# Pairing a minibinder with a Rickettsia nuclease-family protein

An exposed β-strand poses a double chemical problem: its backbone needs hydrogen-bond partners, while the nonpolar side chains around it need shelter from water. Our target, a PD-(D/E)XK nuclease transposase family protein from Rickettsia, offered such a strand, flanked by helices.

The target sequence: MQNGYAGAFLSRVQFYSCIAFSSQLKRGKEYADLAPVVMVVITAGFQALPEEKECISYHQTINVGNGKHQLKCLSYVFVELDKFTKEADKLESLEDDWLYMMTKFDRANNIQKMK

The starting minibinder, 94 residues long: DDDEEKTRRQAILIFESPGPEGRLRIYVDVVAEIDKNGKAKAKGTLRIRRGGNPDEDIEAEADYDSDDDDDDPDEIIFKAIMEFTKKLLEKLKQ

Predicted structure:
Amino acid sequence: MQNGYAGAFLSRVQFYSCIAFSSQLKRGKEYADLAPVVMVVITAGFQALPEEKECISYHQTINVGNGKHQLKCLSYVFVELDKFTKEADKLESLEDDWLYMMTKFDRANNIQKMK
Amino acid sequence: DDDEEKTRRQAILIFESPGPEGRLRIYVDVVAEIDKNGKAKAKGTLRIRRGGNPDEDIEAEADYDSDDDDDDPDEIIFKAIMEFTKKLLEKLKQ
């Protein structure tokens, strides 16, 4: 189930990706000079992707008939902090450390200041 | 130019967390280049907004140079983004 906030958020994510990609063509650049854009979308406090179970999910444009990924210029990585469940003593990678830090940052800001 | 190939990536990081005090939003725009030796350099800008008040935005710029090399370009840019975000958030915690 996706409410109006999450739906508008997803539209904004895609809108930003389009702005970022199209803005590269300024200054007389050619299409071959365009660099792929990856959107890293971090959320907490709402469900952006209600049916997704994993904390990190990857979204790409694929050929629905064969699954191949050939349109590579826009891709999205969703990181849903409410789905990150590792304890501090179980952090094994740079990604785990980063996710844990982001979770602590979000909590501190939601409860004003931890003084 | 075949001999000067550099892999370029752009990453846009968006953080969104609504709450009773208003939305916390972070926006980071990073452009990274990975040279033929696998060295990564990234430059980015960051904007933090609380409560929807644009006059109180916190903005920053940062640079990152990778000491690691030989990795997949996508993995390198992800590492750069993680380090970039981490440094910026630690500064704002003060």

The binder laid its first strand along target residues 36 to 44 and set its helix against target Trp98, Met101 and Phe105. All structures and outcomes here were computed from models of the interface, not measured. Each variant was made from the best design so far, the current lead.

## The first strand and its flanks

We begin with Ser17Thr/Leu24Glu/Leu89Glu/Glu90Arg. Ser17 had hydrogen-bonded to target Ala44 and Asp106, both leucines had touched target Phe105, and Glu90 had no steady partner. After these mutations, the binder was predicted to hold on far more loosely than the starting design. Glu24 gained a salt bridge to target Lys113, but Thr17 lost both hydrogen bonds, and charge beside Phe105 probably added to the cost.

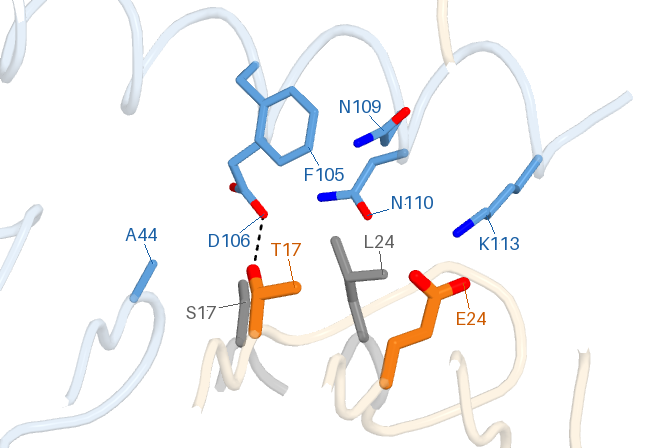
Ser17Thr and Leu24Glu near target Ala44, Asp106 and Lys113, with old side chains gray, new ones orange and target residues blue. Throughout, dashed lines are the polar contacts of just the one model drawn; some don't hold up in repeat predictions, and the text doesn't count them.

Arg23Thr shortened a second-strand residue that rested on target Tyr5. Predicted binding strength seemed higher, and this became the current lead. Thr23 only grazed Tyr5, so the contacts did not explain the gain.

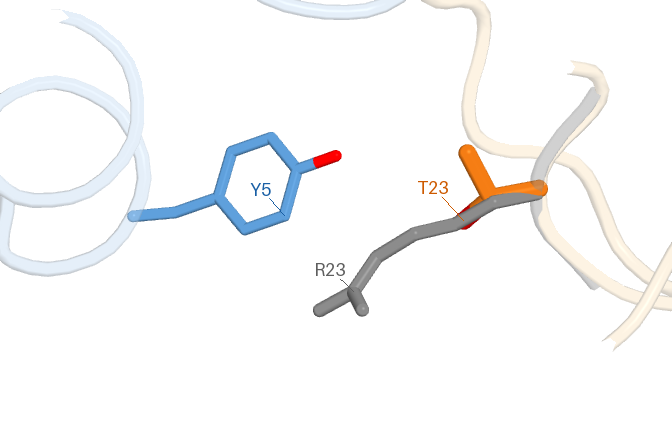
Arg23Thr beside target Tyr5.

Phe15Tyr added a hydroxyl to a ring lying against target Ile42, Met102 and Asp106. In simulations, this variant was predicted to bind about as favorably as the current lead and was not kept. Tyr15 reached target Phe105 and hydrogen-bonded to Asp106, perhaps just repaying the cost of taking its hydroxyl out of water.

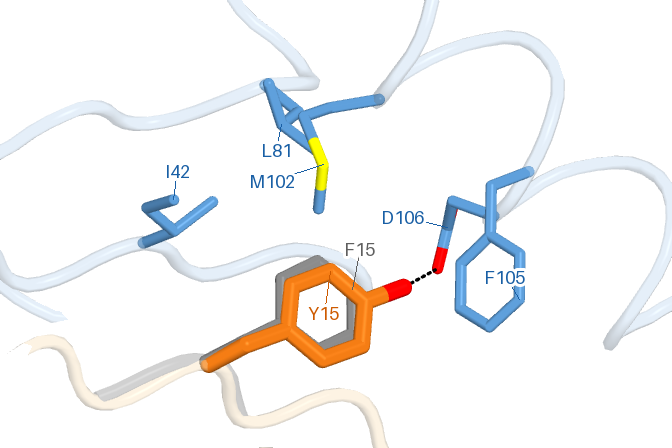
Phe15Tyr among target Ile42, Met102, Phe105 and Asp106.

Met82Gln changed a helix residue that touched target Leu94, Glu95 and Trp98. The modelled binder held on about as tightly, so methionine stayed. Glutamine kept the Trp98 contact and hydrogen-bonded to the Leu94 backbone, apparently an even trade.

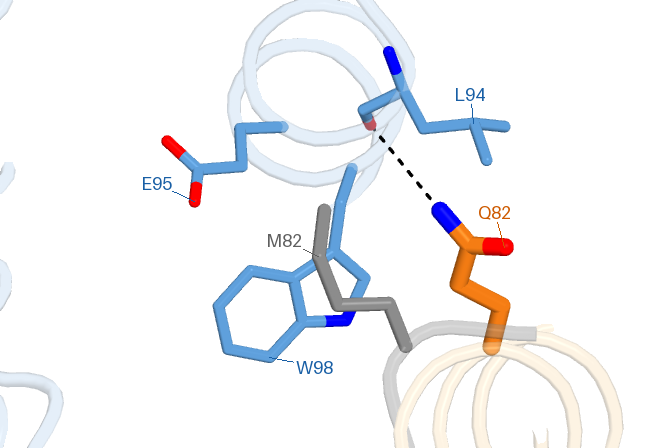
Met82Gln with target Leu94, Glu95 and Trp98.

Next came Ile12Tyr/Phe15Tyr/Glu16Met/Glu21Lys. Ile12 had touched target Ala20 and Met39, while Glu16 had a hydrogen bond to target Tyr5 and a salt bridge to target Arg12. Computed binding strength was far lower. Tyr12 lost Ala20, and Met16 lost both polar links and its backbone bond to target Ala44. Since Phe15Tyr alone had been neutral, these losses were likelier causes.

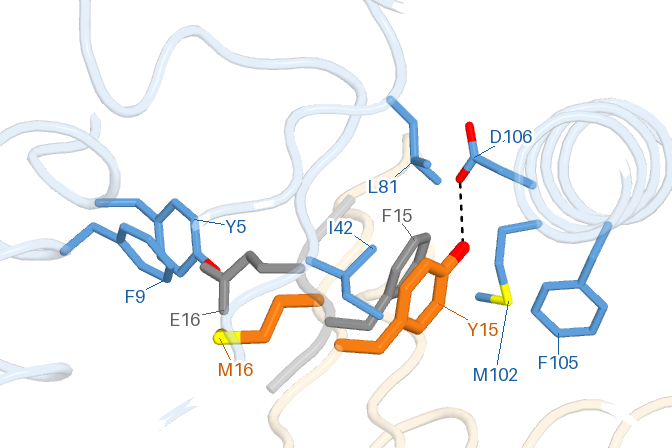
Glu16Met and Phe15Tyr near target Tyr5, Phe9, Ile42 and Asp106.

Pro18Asp/Arg25Tyr/Phe78Glu/Thr85Glu replaced residues lying near target Phe46, Arg12, Glu95 and Trp98, respectively. The modelled complex formed less favorably. The binder shifted, Glu78 found no partner, and binder Ile26 left target Phe105. Three new carboxylates may have cost more than was gained by removing a positive charge near Arg12.

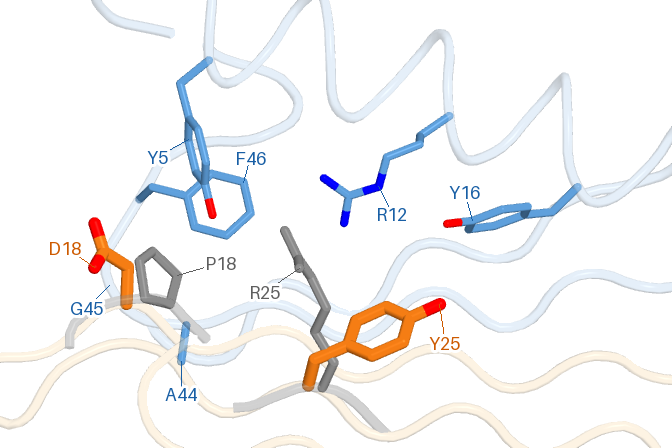
Pro18Asp and Arg25Tyr near target Arg12, Tyr16 and Ala44.

In Pro18Tyr/Ile81Arg/Lys86Arg/Glu90Asp, the proline had rested on target Tyr5 and Phe46 and the lysine on target Met101; the other two made glancing contacts. The predicted hold was looser than the current lead's. Tyr18 kept both aromatic partners, but Arg86 lost Met101 and binder Met82 lost target Leu94, suggesting a less well seated helix.

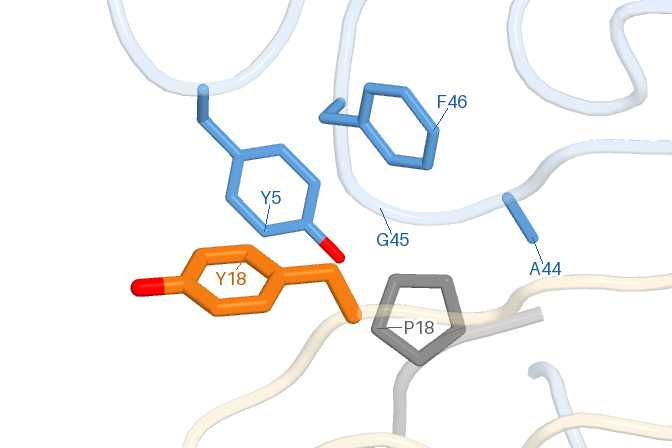
Pro18Tyr with target Tyr5, Ala44 and Phe46.

Glu16Leu changed only the glutamate that linked target Tyr5 and Arg12. Modelled binding strength seemed lower. Leucine preserved the backbone bonds and the contacts with target Phe9 and Phe46, so the missing carboxylate was the likely reason.

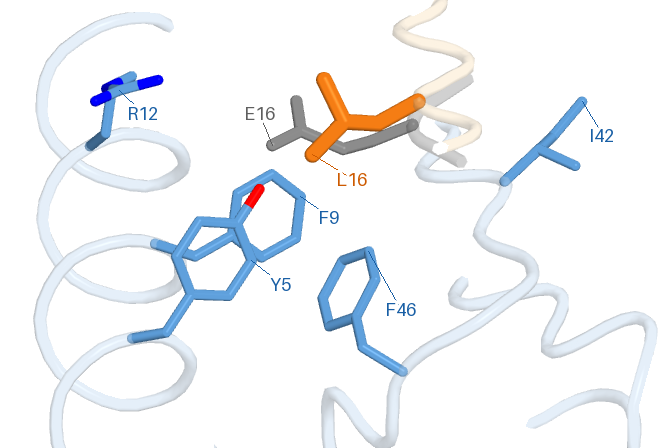
Glu16Leu among target Tyr5, Phe9, Arg12 and Phe46.

## Between the target's strand and helices

Then came Leu13Met/Phe15Tyr/Gly19Leu/Leu89Phe. Leu13 and Phe15 had shared target Ile42, Gly19 had no lasting contact, and Leu89 had touched target Met102 and Phe105. In simulations, this variant was predicted to bind more favorably, and it became the current lead. Phe89 spread across target Met101, Lys104 and Phe105, Leu19 reached target Asp106, and binder Ser17 and Thr85 gained hydrogen bonds. Larger side chains plausibly covered more surface, though no single mutation could be credited.

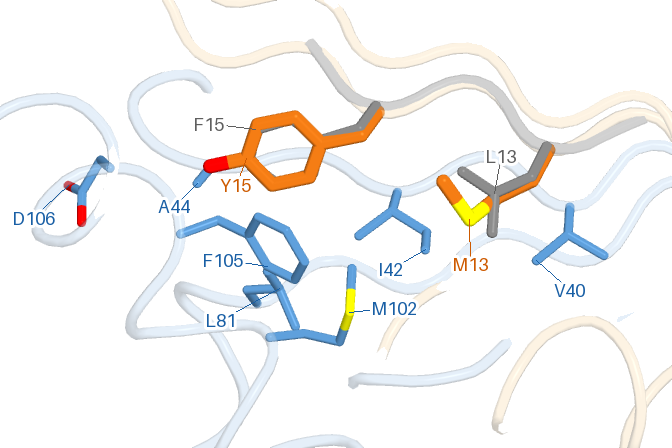
Phe15Tyr and Leu13Met near target Val40, Ile42 and Phe105.

Tyr15Val/Glu16Asp/Arg50His/Ile58Leu altered the ring on target Ile42 and Phe105, the glutamate on target Arg12, and two residues with little or no contact. The binder was predicted to hold on far more loosely. Val15 lost Phe105, while Asp16 kept the salt bridge but lost target Phe46 and the backbone bond to target Ala44. Both side chains were probably too short.

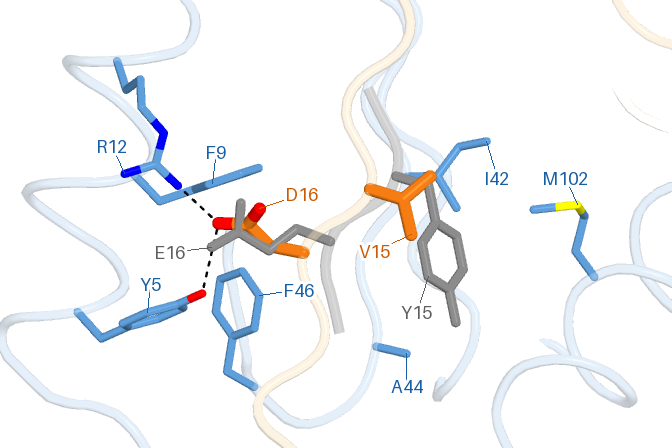
Glu16Asp and Tyr15Val near target Arg12, Ile42 and Phe46.

Arg9Phe replaced a residue leaning on target Pro36. Computed binding strength fell below the current lead's. Phenylalanine kept that contact, but others rearranged, with binder Gln10, Leu19 and Leu88 losing partners and the helix gaining some elsewhere. No clear local cause emerged.

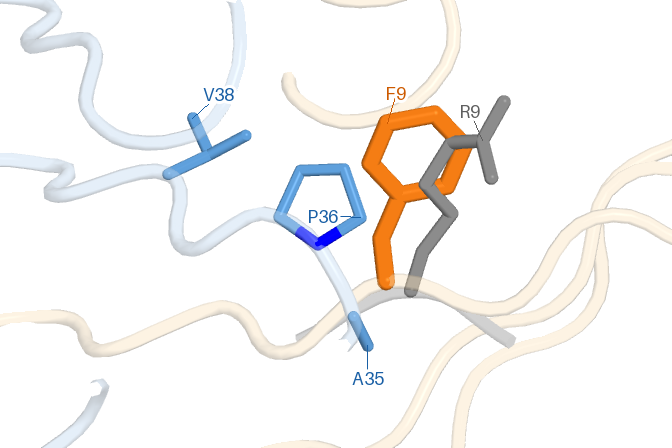
Arg9Phe beside target Ala35, Pro36 and Val38.

Met82Gln returned, with the methionine now touching only target Trp98. The modelled variant bound far less favorably. Gln82 still touched Trp98, and binder Tyr15 replaced Leu19 at target Asp106, which hardly explained so large a drop. A mutation that had been neutral in one background was costly in another.

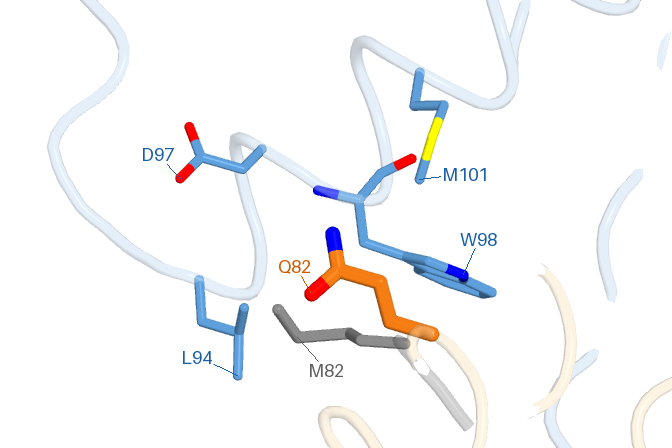
Met82Gln with target Leu94, Trp98 and Met101.

## The target's loop and the binder's tail

In Ile12Val/Pro18Tyr/Thr23Ile/Gln94Met, Ile12 had touched target Ala20 and Met39, Pro18 and Thr23 lay by target Tyr5, and Gln94's backbone bonded to target Lys115. The predicted grip loosened. Met94 found target Phe105 and Ala108, but Val12 lost Ala20. Tyr18 made a backbone bond to target Ala44 as binder Ser17 let go of it, possibly a poor exchange.

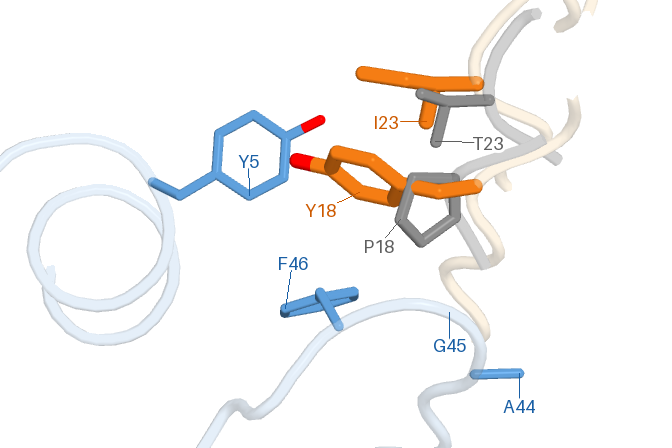
Pro18Tyr and Thr23Ile near target Tyr5, Ala44 and Phe46.

Tyr15Met/Arg50Ser/Thr85Ser/Gln94Tyr changed residues lying by target Ile42, Asn109, Met102 and Lys115, respectively. Predicted binding strength seemed lower. Met15 kept the ring's partners, and Ser85 still hydrogen-bonded to target Trp98 but lost Met102. Binder Ser17 and Leu19 also lost their contacts, so the cost may have been shared.

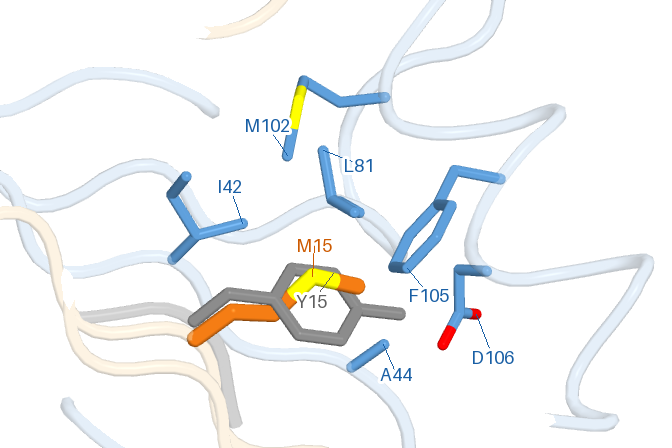
Tyr15Met among target Ile42, Phe105 and Asp106.

Tyr15Ser/Pro18Tyr/Lys86Ile/Gln94Asp replaced partners of target Phe105, Phe46, Met101 and Lys115, in that order. Computed binding was far less favorable. Tyr18 gained a hydrogen bond to target Tyr5, but Ser15 fell short of Phe105, Asp94 had no partner, and binder Ser17 again left target Ala44. As with valine, a small residue at position 15 probably left too much surface uncovered.

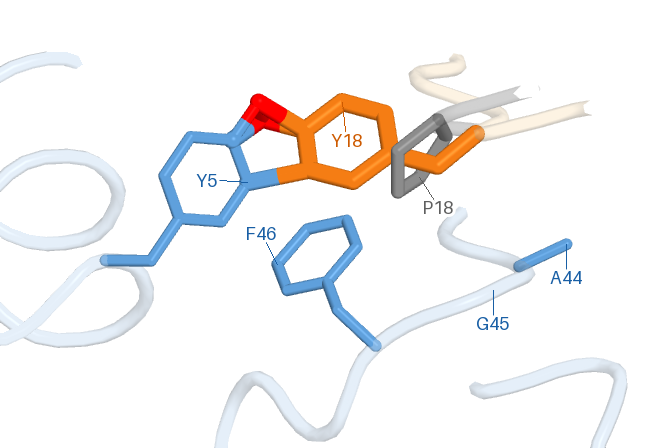
Pro18Tyr against target Tyr5, Gly45 and Phe46.

## Along the strand and the binder's helix

In Arg9Trp/Ala11Leu/Ile12Tyr/Met82Phe, the original residues had sat by target Pro36, Val38, Met39 and Trp98, respectively. Afterward, the binder was expected to hold on far more loosely. Leu11, Tyr12 and Phe82 all gained contacts, yet binder Gln10 lost its hydrogen bond to target Gln24 and binder Phe78 left Trp98. The added bulk may have crowded its neighbors.

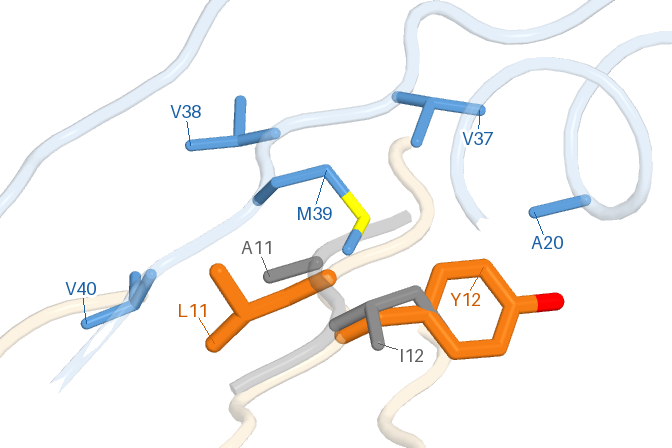
Ile12Tyr and Ala11Leu near target Ala20, Val38, Met39 and Val40.

Arg8Glu/Tyr27Phe/Phe78Met/Leu88Gly changed an arginine brushing target Ala35, along with partners of target Tyr16, Trp98 and Phe105. Predicted binding strength seemed level with the current lead, which stayed. Phe27 and Gly88 lost contact, while Glu8 settled on Ala35 and Met78 on target Val38 and Val40, apparently in compensation.

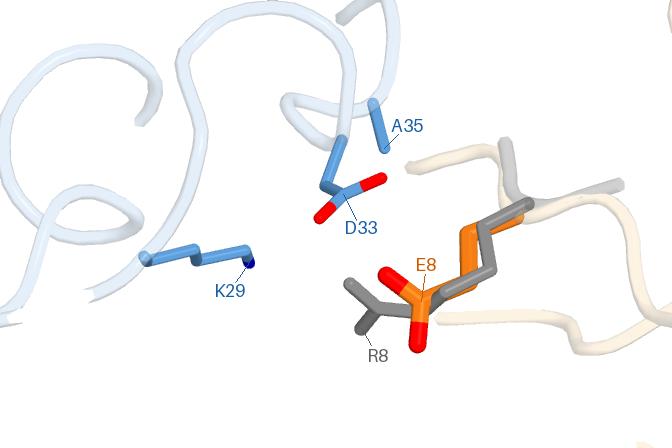
Arg8Glu near target Lys29, Asp33 and Ala35.

Pro18Ser changed only the proline resting on target Tyr5, Gly45 and Phe46. In simulations, the variant was predicted to bind less favorably. Serine lost Gly45 and Phe46 and, like every replacement here, gained a backbone bond to target Ala44. Proline's nonpolar ring and rigid backbone were probably worth more than that bond.

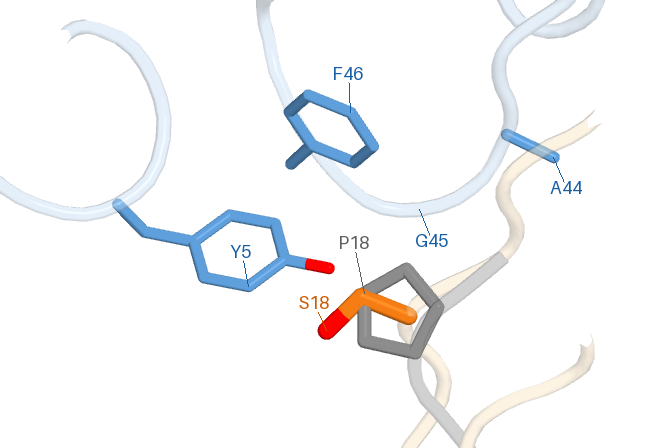
Pro18Ser with target Tyr5, Ala44, Gly45 and Phe46.

Glu75Lys reversed the charge of a helix residue with no steady target partner. The modelled binder held on more loosely than the current lead. Lys75 found no partner either, and although binder Leu19 and Leu88 lost contacts, the cause remained unclear.

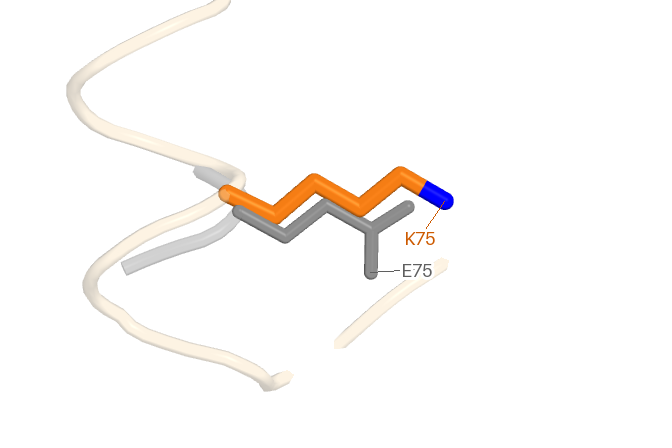
Glu75Lys, with no target residue near enough to draw.

## What this target wants

The best design carried Leu13Met/Phe15Tyr/Gly19Leu/Arg23Thr/Leu89Phe. It was predicted to bind far better than the start, with a confidently modelled interface.

Its sequence: DDDEEKTRRQAIMIYESPLPEGTLRIYVDVVAEIDKNGKAKAKGTLRIRRGGNPDEDIEAEADYDSDDDDDDPDEIIFKAIMEFTKKLFEKLKQ

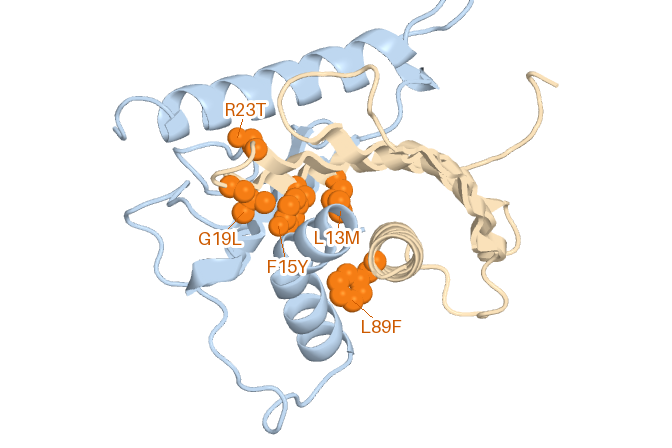
The final complex, with the target pale blue, the binder pale orange and mutated side chains as orange spheres.

The predictions favored a binder strand that paired its backbone with the target through positions 10, 12, 14 and 16. Along it, they favored isoleucine at 12, an aromatic ring at 15, and glutamate at 16, which combined charge for target Arg12 with reach to target Phe46. Ser17 and Pro18 suited the adjoining target loop.

On the binder's helix, the predictions favored mostly nonpolar cover for target Trp98, Met101 and Phe105, with methionine at 82, a hydrogen-bonding threonine at 85 and phenylalanine at 89. They disfavored replacing Arg9, Glu16 or Pro18, or reversing the charge at 75. Combined mutations also suggested avoiding small residues at 15, extra bulk around 11 and 12, and new charges on the helix's contact face.